Antibody substitutions against a TfoX/Sxy family protein

The target is a TfoX/Sxy family protein from Pseudomonadota, possibly a single domain of it.

Target sequence: MAVSEDYVDYVRELLAWVTGLGSKRMFGGVGMSSEGVSFAVLIDDTLYLKADDRNRPMFEAGGAEIFSYQRQGKTQTMSYWSVPGDVLEDPDLLRQWAETALDAAFRAKR

Starting antibody Fv: VH: QVQLVQSGAEVKKPGASVKVSCKASGYTFTDYGMVWVRQAPGQGLEWMGDLETDIDFIFYSENFKGRVTMTRDTSTSTVYMELSSLRSEDTAVYYCARFDGYKLKLDHWGQGTLVTVSS VL: DIQMTQSPSSLSASVGDRVTITCQASQDIYKHLSWYQQKPGKAPKLLIYYADKLADGVPSRFSGSGSGQDYTLTISSLQPEDFATYYCLQYYSSPATFGQGTKLEIK

This is the structural model for those sequences.
Amino acid sequence: MAVSEDYVDYVRELLAWVTGLGSKRMFGGVGMSSEGVSFAVLIDDTLYLKADDRNRPMFEAGGAEIFSYQRQGKTQTMSYWSVPGDVLEDPDLLRQWAETALDAAFRAKR
Amino acid sequence: QVQLVQSGAEVKKPGASVKVSCKASGYTFTDYGMVWVRQAPGQGLEWMGDLETDIDFIFYSENFKGRVTMTRDTSTSTVYMELSSLRSEDTAVYYCARFDGYKLKLDHWGQGTLVTVSS
Amino acid sequence: DIQMTQSPSSLSASVGDRVTITCQASQDIYKHLSWYQQKPGKAPKLLIYYADKLADGVPSRFSGSGSGQDYTLTISSLQPEDFATYYCLQYYSSPATFGQGTKLEIK
């Protein structure tokens, strides 16, 4: 699992409106934060947004899939959901999705 | 001063489990990732897995066939690695190491924990 | 998975020699490569990170270079304390992977 620097730059531009947007490298990807609170990850040139019980139904309806990967006999998941290409290419819809992810991230911080 | 202090050496029998701790001090625990690496006697370094300390983002090496579990406790600034179904080839020194994702370096290592698996 | 091929597996050298050790990745790792020194019974010590950046407290005789798939560690004038085993690590892709190591011995 990896992410290209070009994809990171692309997503940073798409999310430039986020207050205090930051990013840090992780093994295999990049974590993105608002004012130090993590709300997104970039893995395999895919944007994943944080979800909880409140915003998950919207992500599911929009065709998002939970991040998962296979380990010999184990499936590992994380409550981060993929942004489909049609959402990623629509600035208003992407902003709506990202705002719900920020809300979920700040709820988890409390 | 950054320190990673690991739990002491262990002797285990095949089929048992071991849980190694790595207590961090001297920095903000949740700002950095953590890696577990092992080294069998006379062998090279083997990456076991890595975890973020601020989110549930954990990757395990496929080489361990799901036998590794990594956890963290932010209230004590401690990470744990548990290896189950131990075999004699799991005899190794186990290290934790800190990853700085902002400066892109794996800069501090624990002292290592020898785990010996013998019948 | 990204494979790291480290060369040579071992070498003998004299104090004062210039030594080079190489790592080749099976794909581009975009300079996400670090070099470690390890002495017997001790934890690895970071020397170089992000292919060419010198870690704090590491003598300037150590340097790193490379991009793409090919990376080099250089010791410009070997000192007695430099006899050790050296490892590269790629951390671009999960799983992270080490080279198999290079044992540097005194001639």
């Amino acid at each position: 699992m990896a992410v290209s620097e070009d994809y990171v730059d692309y997503v940073r531009e798409l999310l430039a409106w986020v207050t205090g947007l930051g990013s840090k490298r992780m093994f295999g990807g990049v974590g993105m934060s608002s004012e130090g609170v993590s709300f997104a990850v970039l893995i395999d040139d895919t944007l994943y947004l944080k979800a909880d019980d409140r915003n998950r139904p919207m992500f599911e309806a929009g065709g998002a899939e939970i991040f998962s990967y296979q380990r010999q006999g184990k499936t590992q998941t994380m409550s981060y959901w993929s942004v489909p290409g049609d959402v990623l290419e629509d600035p208003d819809l992407l902003r709506q999705w990202a705002e719900t992810a920020l809300d979920a991230a700040f709820r988890a911080k409390r | 001063q950054v320190q990673l202090v690991q739990s002491g050496a262990e002797v285990k029998k095949p089929g048992a489990s071991v849980k190694v701790s790595c207590k961090a001090s001297g920095y903000t625990f949740t700002d950095y990732g953590m890696v577990w690496v092992r080294q069998a006697p006379g062998q090279g370094l083997e990456w076991m897995g890595d975890l973020e300390t601020d989110i549930d983002f954990i990757f395990y090496s496929e080489n361990f066939k799901g036998r590794v579990t990594m956890t963290r406790d932010t209230s004590t600034s401690t990470v744990y690695m548990e290896l189950s179904s131990l075999r004699s080839e799991d005899t190794a020194v186990y290290y934790c190491a800190r990853f700085d994702g902002y400066k892109l370096k794996l800069d501090h290592w624990g002292q290592g924990t020898l785990v010996t698996v013998s019948s | 998975d990204i494979q790291m091929t480290q060369s040579p597996s071992s070498l003998s050298a004299s104090v004062g020699d210039r030594v080079t050790i190489t790592c080749q990745a099976s794909q581009d790792i975009y300079k996400h490569l670090s070099w470690y020194q390890q002495k017997p019974g001790k934890a690895p010590k970071l020397l170089i990170y992000y292919a060419d950046k010198l870690a704090d407290g590491v003598p300037s005789r150590f340097s790193g270079s490379g991009s793409g798939q090919d990376y080099t560690l250089t010791i410009s004038s070997l000192q007695p304390e430099d006899f050790a085993t050296y490892y590269c690590l790629q951390y671009y892709s999960s799983p992270a992977t080490f080279g198999q190591g290079t044992k540097l011995e005194i001639k």

The site includes the target's N-terminus, the strand and loop from Ser23 to Gly28, neighbouring strands, and much of Phe67 to Tyr80. Antibody residues are marked VH or VL and numbered sequentially along each chain; unmarked residues are the target's. All structures and outcomes here are computed predictions, not measurements. The starting design is the first lead.

1. Q: VH Tyr102 (CDR-H3) rests on Lys24, and VL Ser93 (CDR-L3) hydrogen-bonds to Met1's backbone. With VH Tyr102Gln and VL Ser93Leu, does predicted binding match, exceed or fall short of the current lead's?

A: It falls short. VH Gln102 only grazes Ser23 and Lys24, while VL Leu93 trades the hydrogen bond for contact with Ala2 and Val3. Either loss could be responsible.

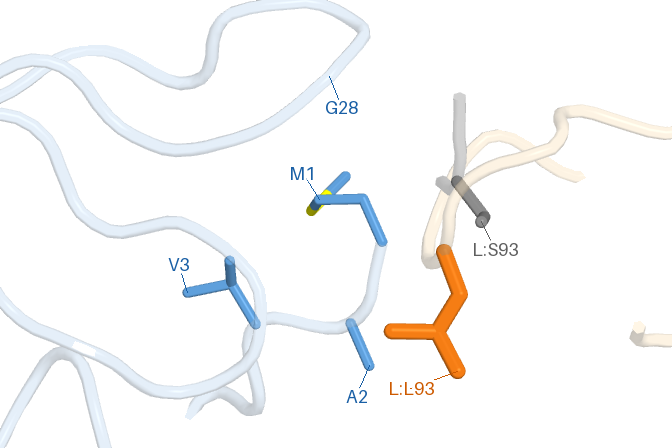
VL Ser93Leu near Met1, Ala2 and Val3, with the old side chain gray, the new orange and target residues blue. Throughout, dashed lines are the polar contacts of just the one model drawn; the text follows the consensus of the predictions, so the two can differ.

2. Q: VH Tyr102 meets Lys24, and VL Tyr91 (CDR-L3) meets Phe27. Do VH Tyr102Trp and VL Tyr91Trp strengthen or weaken the modelled complex?

A: They weaken it greatly, leaving no reliable binding arrangement. Added bulk may be the problem, but this candidate cannot show where.

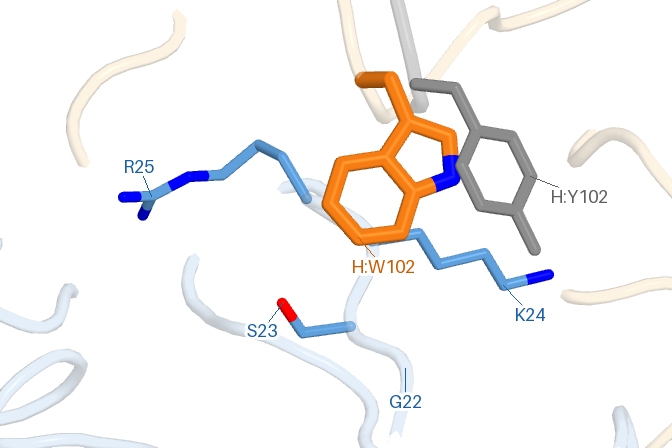
VH Tyr102Trp, overlaid on the earlier design's pose, near Ser23, Lys24 and Arg25.

3. Q: VL Tyr30 (CDR-L1) brushes Glu5, on a helix. What is the expected outcome of VL Tyr30Arg?

A: Binding is likely impaired. The arginine forms a salt bridge with Glu5, but VL His32 stops lying against Arg25. The new charge pair may not repay that disturbance.

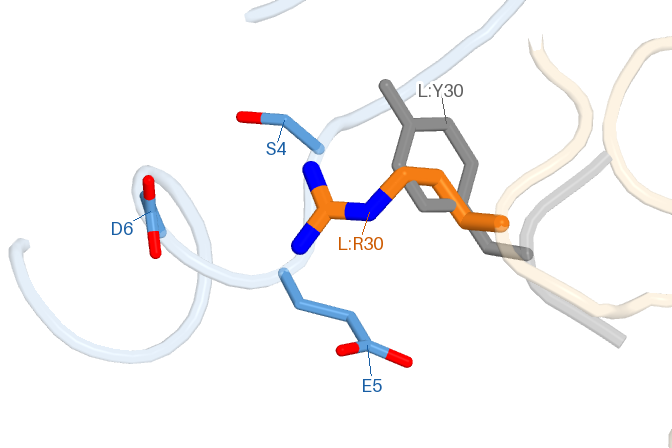
VL Tyr30Arg near Ser4, Glu5 and Asp6.

4. Q: VH Phe57 (CDR-H2) touches Met26, Ile43, Phe67 and Met78, and VL Ser94 (CDR-L3) shares a backbone hydrogen bond with Met1. Do VH Phe57Leu and VL Ser94Ile reduce the predicted hold on the target?

A: No, the hold becomes firmer, and this candidate becomes the current lead. VH Leu57 keeps Met26 and Met78. VL Ile94 keeps the backbone bond and adds contact with Met1, Phe27 and Gly28. Better nonpolar packing is plausible, though neither substitution is tested alone.

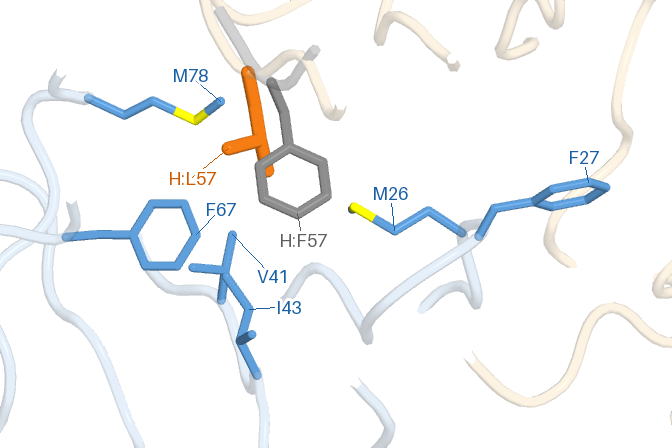
VH Phe57Leu near Met26, Ile43, Phe67 and Met78.

5. Q: VH Asp50 (CDR-H2) borders Phe27, and VH Tyr102 rests on Lys24. With VH Asp50Trp and VH Tyr102Glu, is predicted binding retained, raised or lowered?

A: It is lowered. The tryptophan reaches Met26 as well as Phe27, but the glutamate hardly meets Lys24, despite their opposite charges. Hydrogen bonds to Arg25, Met1 and Arg71 also disappear. Crowding or the missing tyrosine ring could explain this.

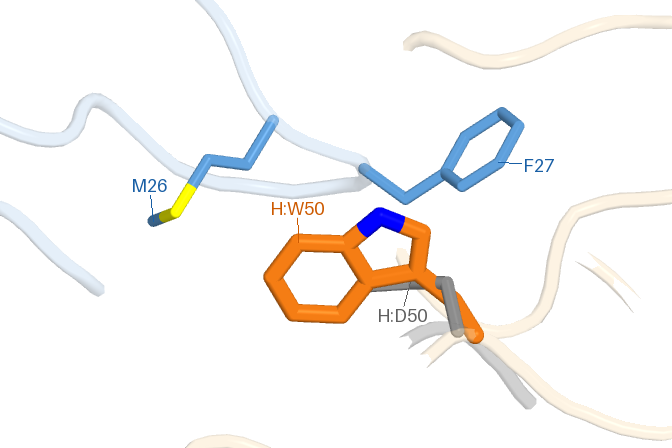
VH Asp50Trp near Met26 and Phe27.

6. Q: VH Glu52 (CDR-H2) forms a salt bridge with Lys24 and touches Met26. Does VH Glu52Asp strengthen or weaken the modelled complex?

A: It does neither, and is not kept. The shorter acid preserves both contacts. VH Asp54 loses its own bridge to Lys24, perhaps offset by a hydrogen bond from VH Asp50 to Phe27's backbone.

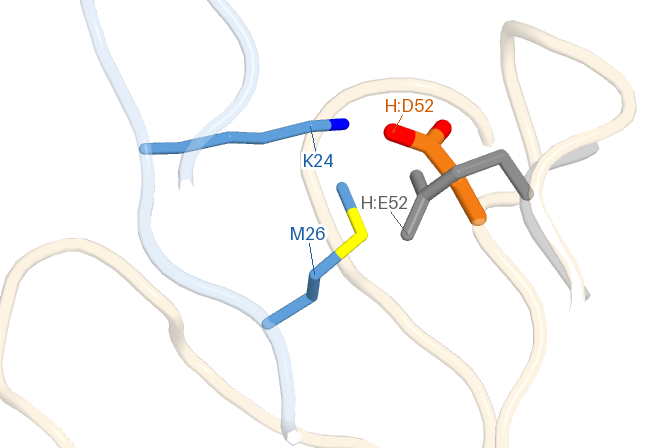
VH Glu52Asp near Lys24 and Met26.

7. Q: VH Gly101 (CDR-H3) bonds backbone to backbone with Arg25, and VL Tyr50 (CDR-L2) skims Glu5. What is expected of VH Gly101Lys with VL Tyr50Ala?

A: Binding is likely severely impaired, and no dependable structure emerges. Lysine would bring bulk and positive charge beside Lys24 and Arg25, although the alanine may contribute too.

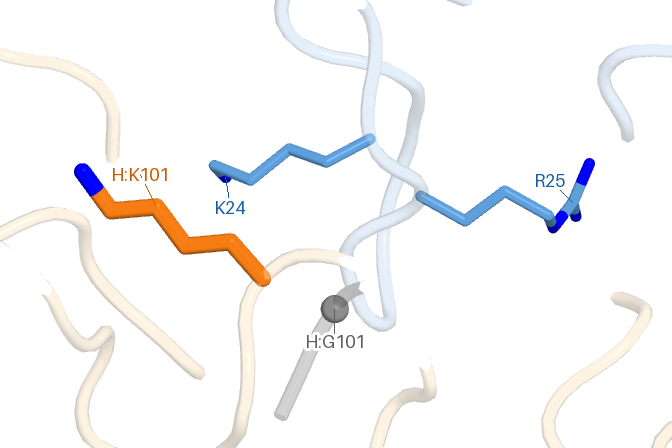
VH Gly101Lys near Lys24 and Arg25.

8. Q: VL Tyr91 lies against Phe27. Does VL Tyr91Trp alone reduce the predicted hold?

A: No, the hold is essentially unaffected, and the tyrosine stays. Tryptophan touches both Arg25 and Phe27, while VL Ser93 loses its bond to Met1. This tolerance suggests that candidate 2 suffered from VH Tyr102Trp or the combination, though the lead has since changed.

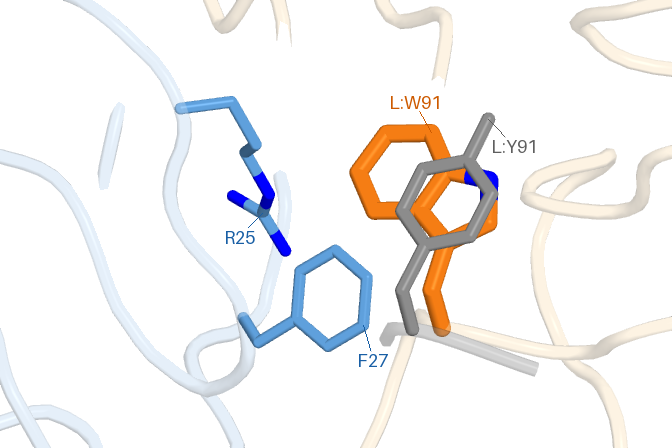
VL Tyr91Trp near Arg25 and Phe27.

9. Q: VH Leu104 (CDR-H3) sits against Arg25. Does VH Leu104Glu match, exceed or fall short of the current lead's predicted binding?

A: It exceeds it and is carried forward. Glutamate keeps the contact, and VH Phe99 and VL Tyr91 now also meet Arg25. An acid probably suits this positive neighbourhood, although no salt bridge appears.

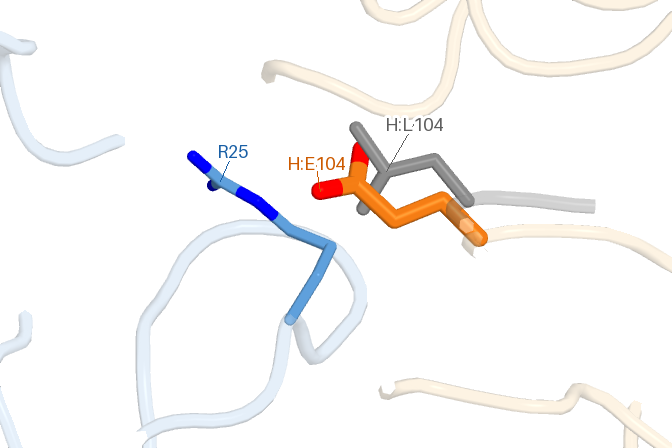
VH Leu104Glu near Arg25.

10. Q: VL Ile94 bonds to Met1's backbone and nestles among Met1, Phe27 and Gly28. Does VL Ile94Tyr strengthen or weaken the modelled complex?

A: It weakens it. Tyrosine keeps its contacts with Met1 but loses Phe27 and Gly28. A compact, branched side chain seems to fit this corner better than a long ring.

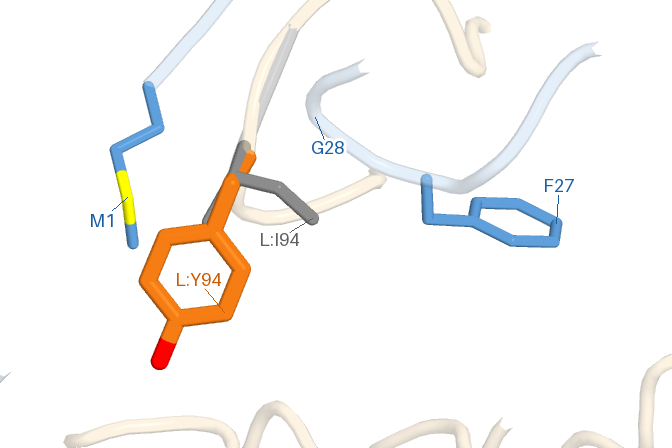
VL Ile94Tyr near Met1, Phe27 and Gly28.

11. Q: VH Val35 (CDR-H1) touches Phe27. VL His32 (CDR-L1) lies against Arg25 and hydrogen-bonds to it and Glu5. What is the expected outcome of VH Val35Asp with VL His32Tyr?

A: Binding is likely impaired. VL Tyr32 still touches Arg25 but makes neither hydrogen bond, and VH Asp35 puts a charge against Phe27's nonpolar ring. Either could be costly.

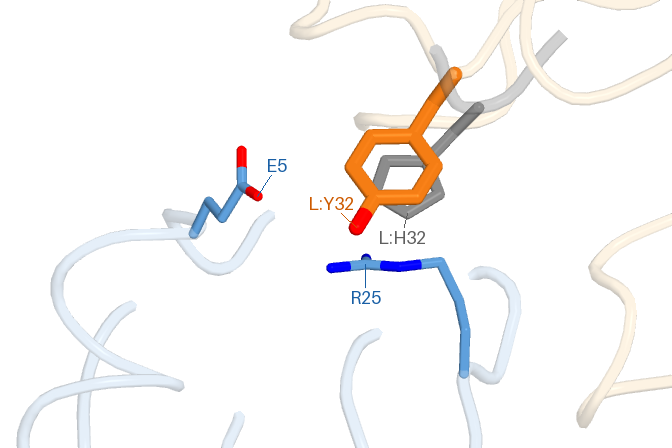
VL His32Tyr near Glu5 and Arg25.

12. Q: VH Phe59 (CDR-H2) contacts Met1. Does VH Phe59Tyr reduce the predicted hold?

A: No, the hold is much the same, and the current lead stands. Tyrosine also reaches Tyr69, and VH Asp56 gains a salt bridge with Arg71. Why these additions bring no benefit is unclear.

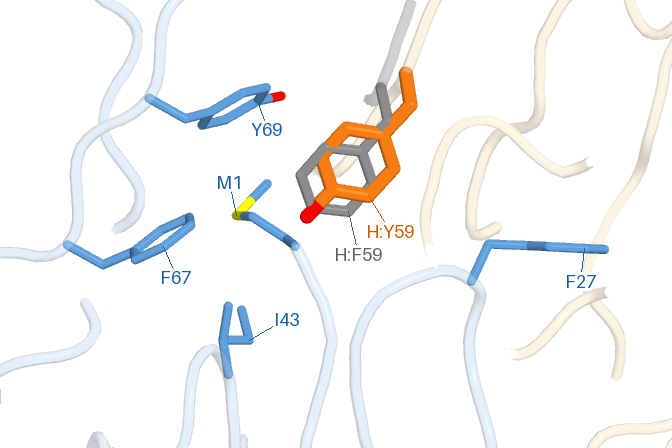
VH Phe59Tyr near Met1, Phe67 and Tyr69.

13. Q: VH Asp50 borders Phe27, which VH Leu106 (CDR-H3) just reaches. With VH Asp50Glu and VH Leu106Lys, is predicted binding retained, raised or lowered?

A: It is lowered. The glutamate hydrogen-bonds to Phe27's backbone, but the lysine finds no lasting target contact. VH Phe99, Gly101 and Glu104 all lose interactions with Arg25, suggesting that one or both substitutions unsettle CDR-H3.

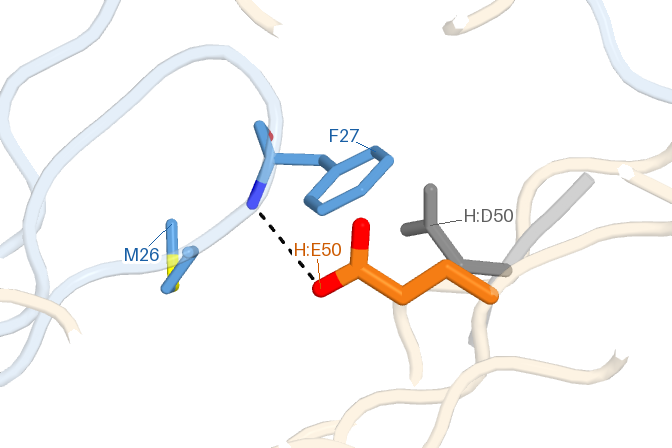
VH Asp50Glu near Met26 and Phe27.

14. Q: VH Gly101 shares a backbone hydrogen bond with Arg25. Does VH Gly101Leu strengthen or weaken the modelled complex?

A: It weakens it greatly. Leucine touches Lys24 and Met26, but the backbone bond vanishes, as does VH Asp54's bond to Ser38. Together with candidate 7, this suggests that a large side chain here keeps the backbones apart.

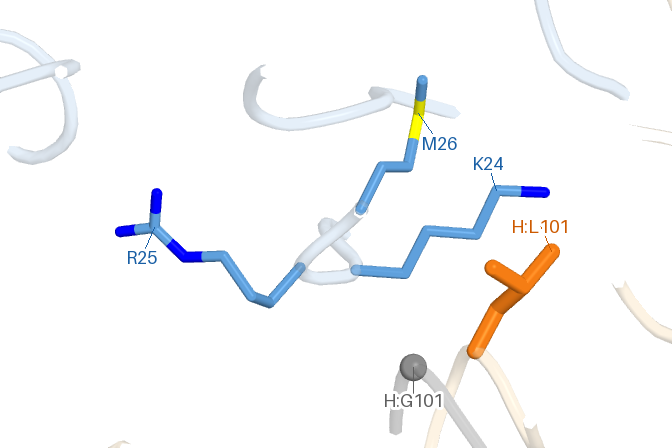
VH Gly101Leu near Lys24, Arg25 and Met26.

15. Q: VL Tyr30 lightly touches Glu5. What is expected of VL Tyr30Asp?

A: Binding is likely comparable, and the tyrosine stays. Aspartate is just as marginal a contact. VL His32 settles against Glu5, while VH Glu104 comes near that like charge. With arginine unhelpful too, charge pairing at this position seems to offer little.

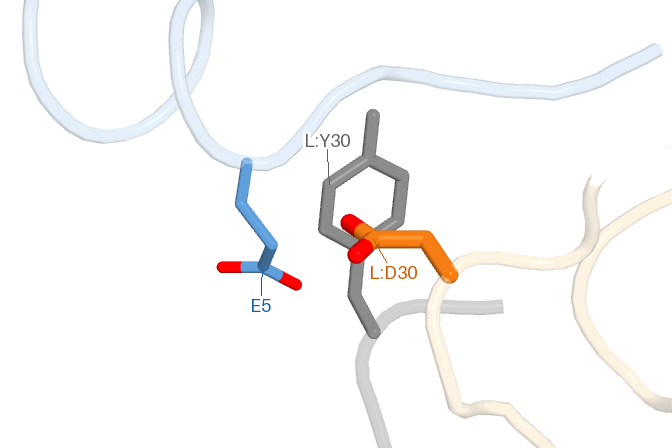
VL Tyr30Asp near Glu5.

16. Q: VH Phe59 rests against Met1. Does VH Phe59Leu reduce the predicted hold?

A: No, the hold is about equal, and the substitution is not kept. Leucine only skims Met1 and Phe27, while hydrogen bonds to Arg71 and Gly28 appear elsewhere. The ring seems dispensable.

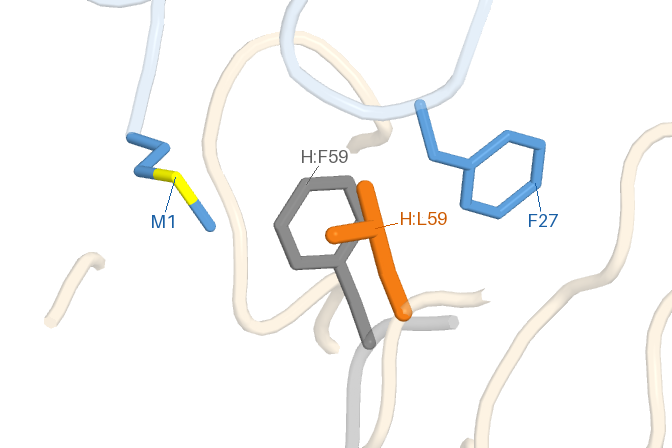
VH Phe59Leu near Met1 and Phe27.

17. Q: VH Asp31 (CDR-H1) scarcely reaches Lys24. Does VH Asp31Glu retain, exceed or fall short of the current lead's predicted binding?

A: It retains it, so the lead is unchanged. The longer acid still only grazes Lys24 and is probably too peripheral to matter.

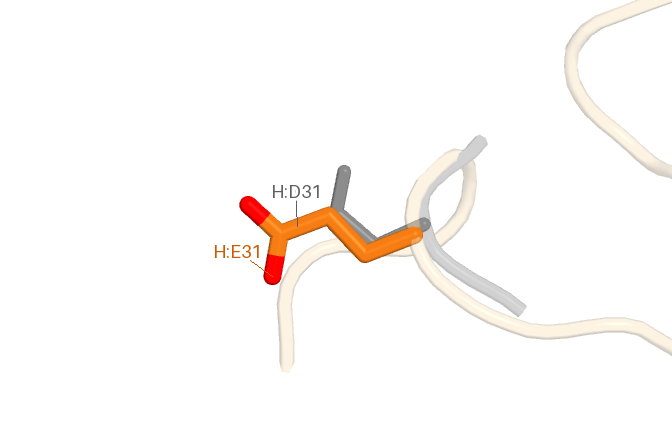
VH Asp31Glu, with no target residue close enough to draw.

18. Q: VH Ile55 (CDR-H2) touches Tyr80. Does VH Ile55Thr strengthen or weaken the modelled complex?

A: It strengthens it and is kept. Threonine preserves the Tyr80 contact, while neighbouring VH Asp56 now meets Met78 and hydrogen-bonds to Ser79's side chain and backbone. The smaller, more polar residue may let the loop settle closer.

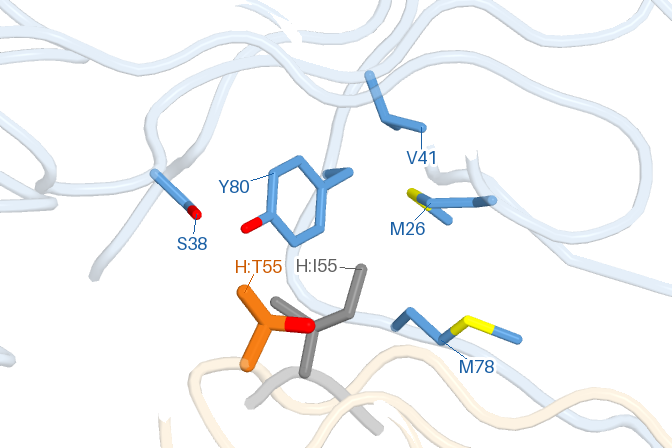
VH Ile55Thr near Met26, Met78 and Tyr80.

Candidate 18 is the best overall, carrying VH Ile55Thr, Phe57Leu and Leu104Glu with VL Ser94Ile. It is predicted to bind far better than the starting design, and its interface is modelled with confidence.

Final sequences: VH: QVQLVQSGAEVKKPGASVKVSCKASGYTFTDYGMVWVRQAPGQGLEWMGDLETDTDLIFYSENFKGRVTMTRDTSTSTVYMELSSLRSEDTAVYYCARFDGYKEKLDHWGQGTLVTVSS VL: DIQMTQSPSSLSASVGDRVTITCQASQDIYKHLSWYQQKPGKAPKLLIYYADKLADGVPSRFSGSGSGQDYTLTISSLQPEDFATYYCLQYYSIPATFGQGTKLEIK

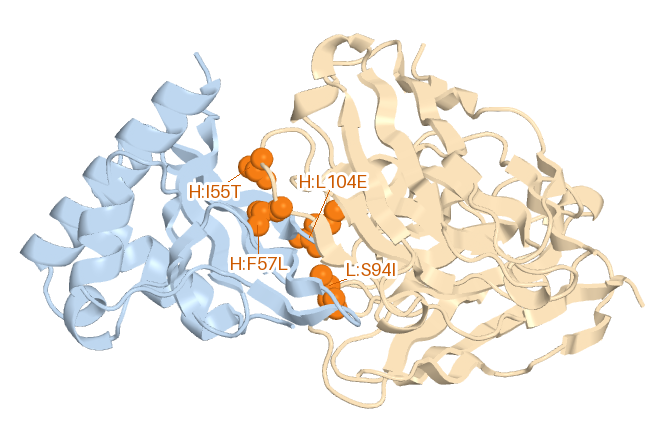
The final complex, with the target pale blue, the antibody pale orange and side chains differing from the start as orange spheres.

What does this target want? The predictions favor a largely nonpolar surround for Phe27, including VH Val35, Trp47 and Phe99, an aromatic at VL 91, and branched VL Ile94, which also bonds to Met1's backbone. Along the adjoining strand, they favor VH Gly101 for backbone pairing with Arg25, with VH Glu104 and hydrogen-bonding VL His32 alongside. Lys24 is met by acids at VH 52 and 54 and by VH Tyr102, whose replacements all fare worse, though only in paired substitutions. Near Met78 to Tyr80, the favored arrangement is small, polar VH Thr55, hydrogen-bonding VH Asp56 and aliphatic VH Leu57. VH 31 and 59 tolerate the changes tried.

The predictions argue against large side chains at VH 101, tyrosine at VL 94 and arginine at VL 30. More tentatively, they discourage enlarging VH Asp50 or adding charge at VH 35 or 106, and new contacts seldom appear to repay a disturbed grip on Arg25.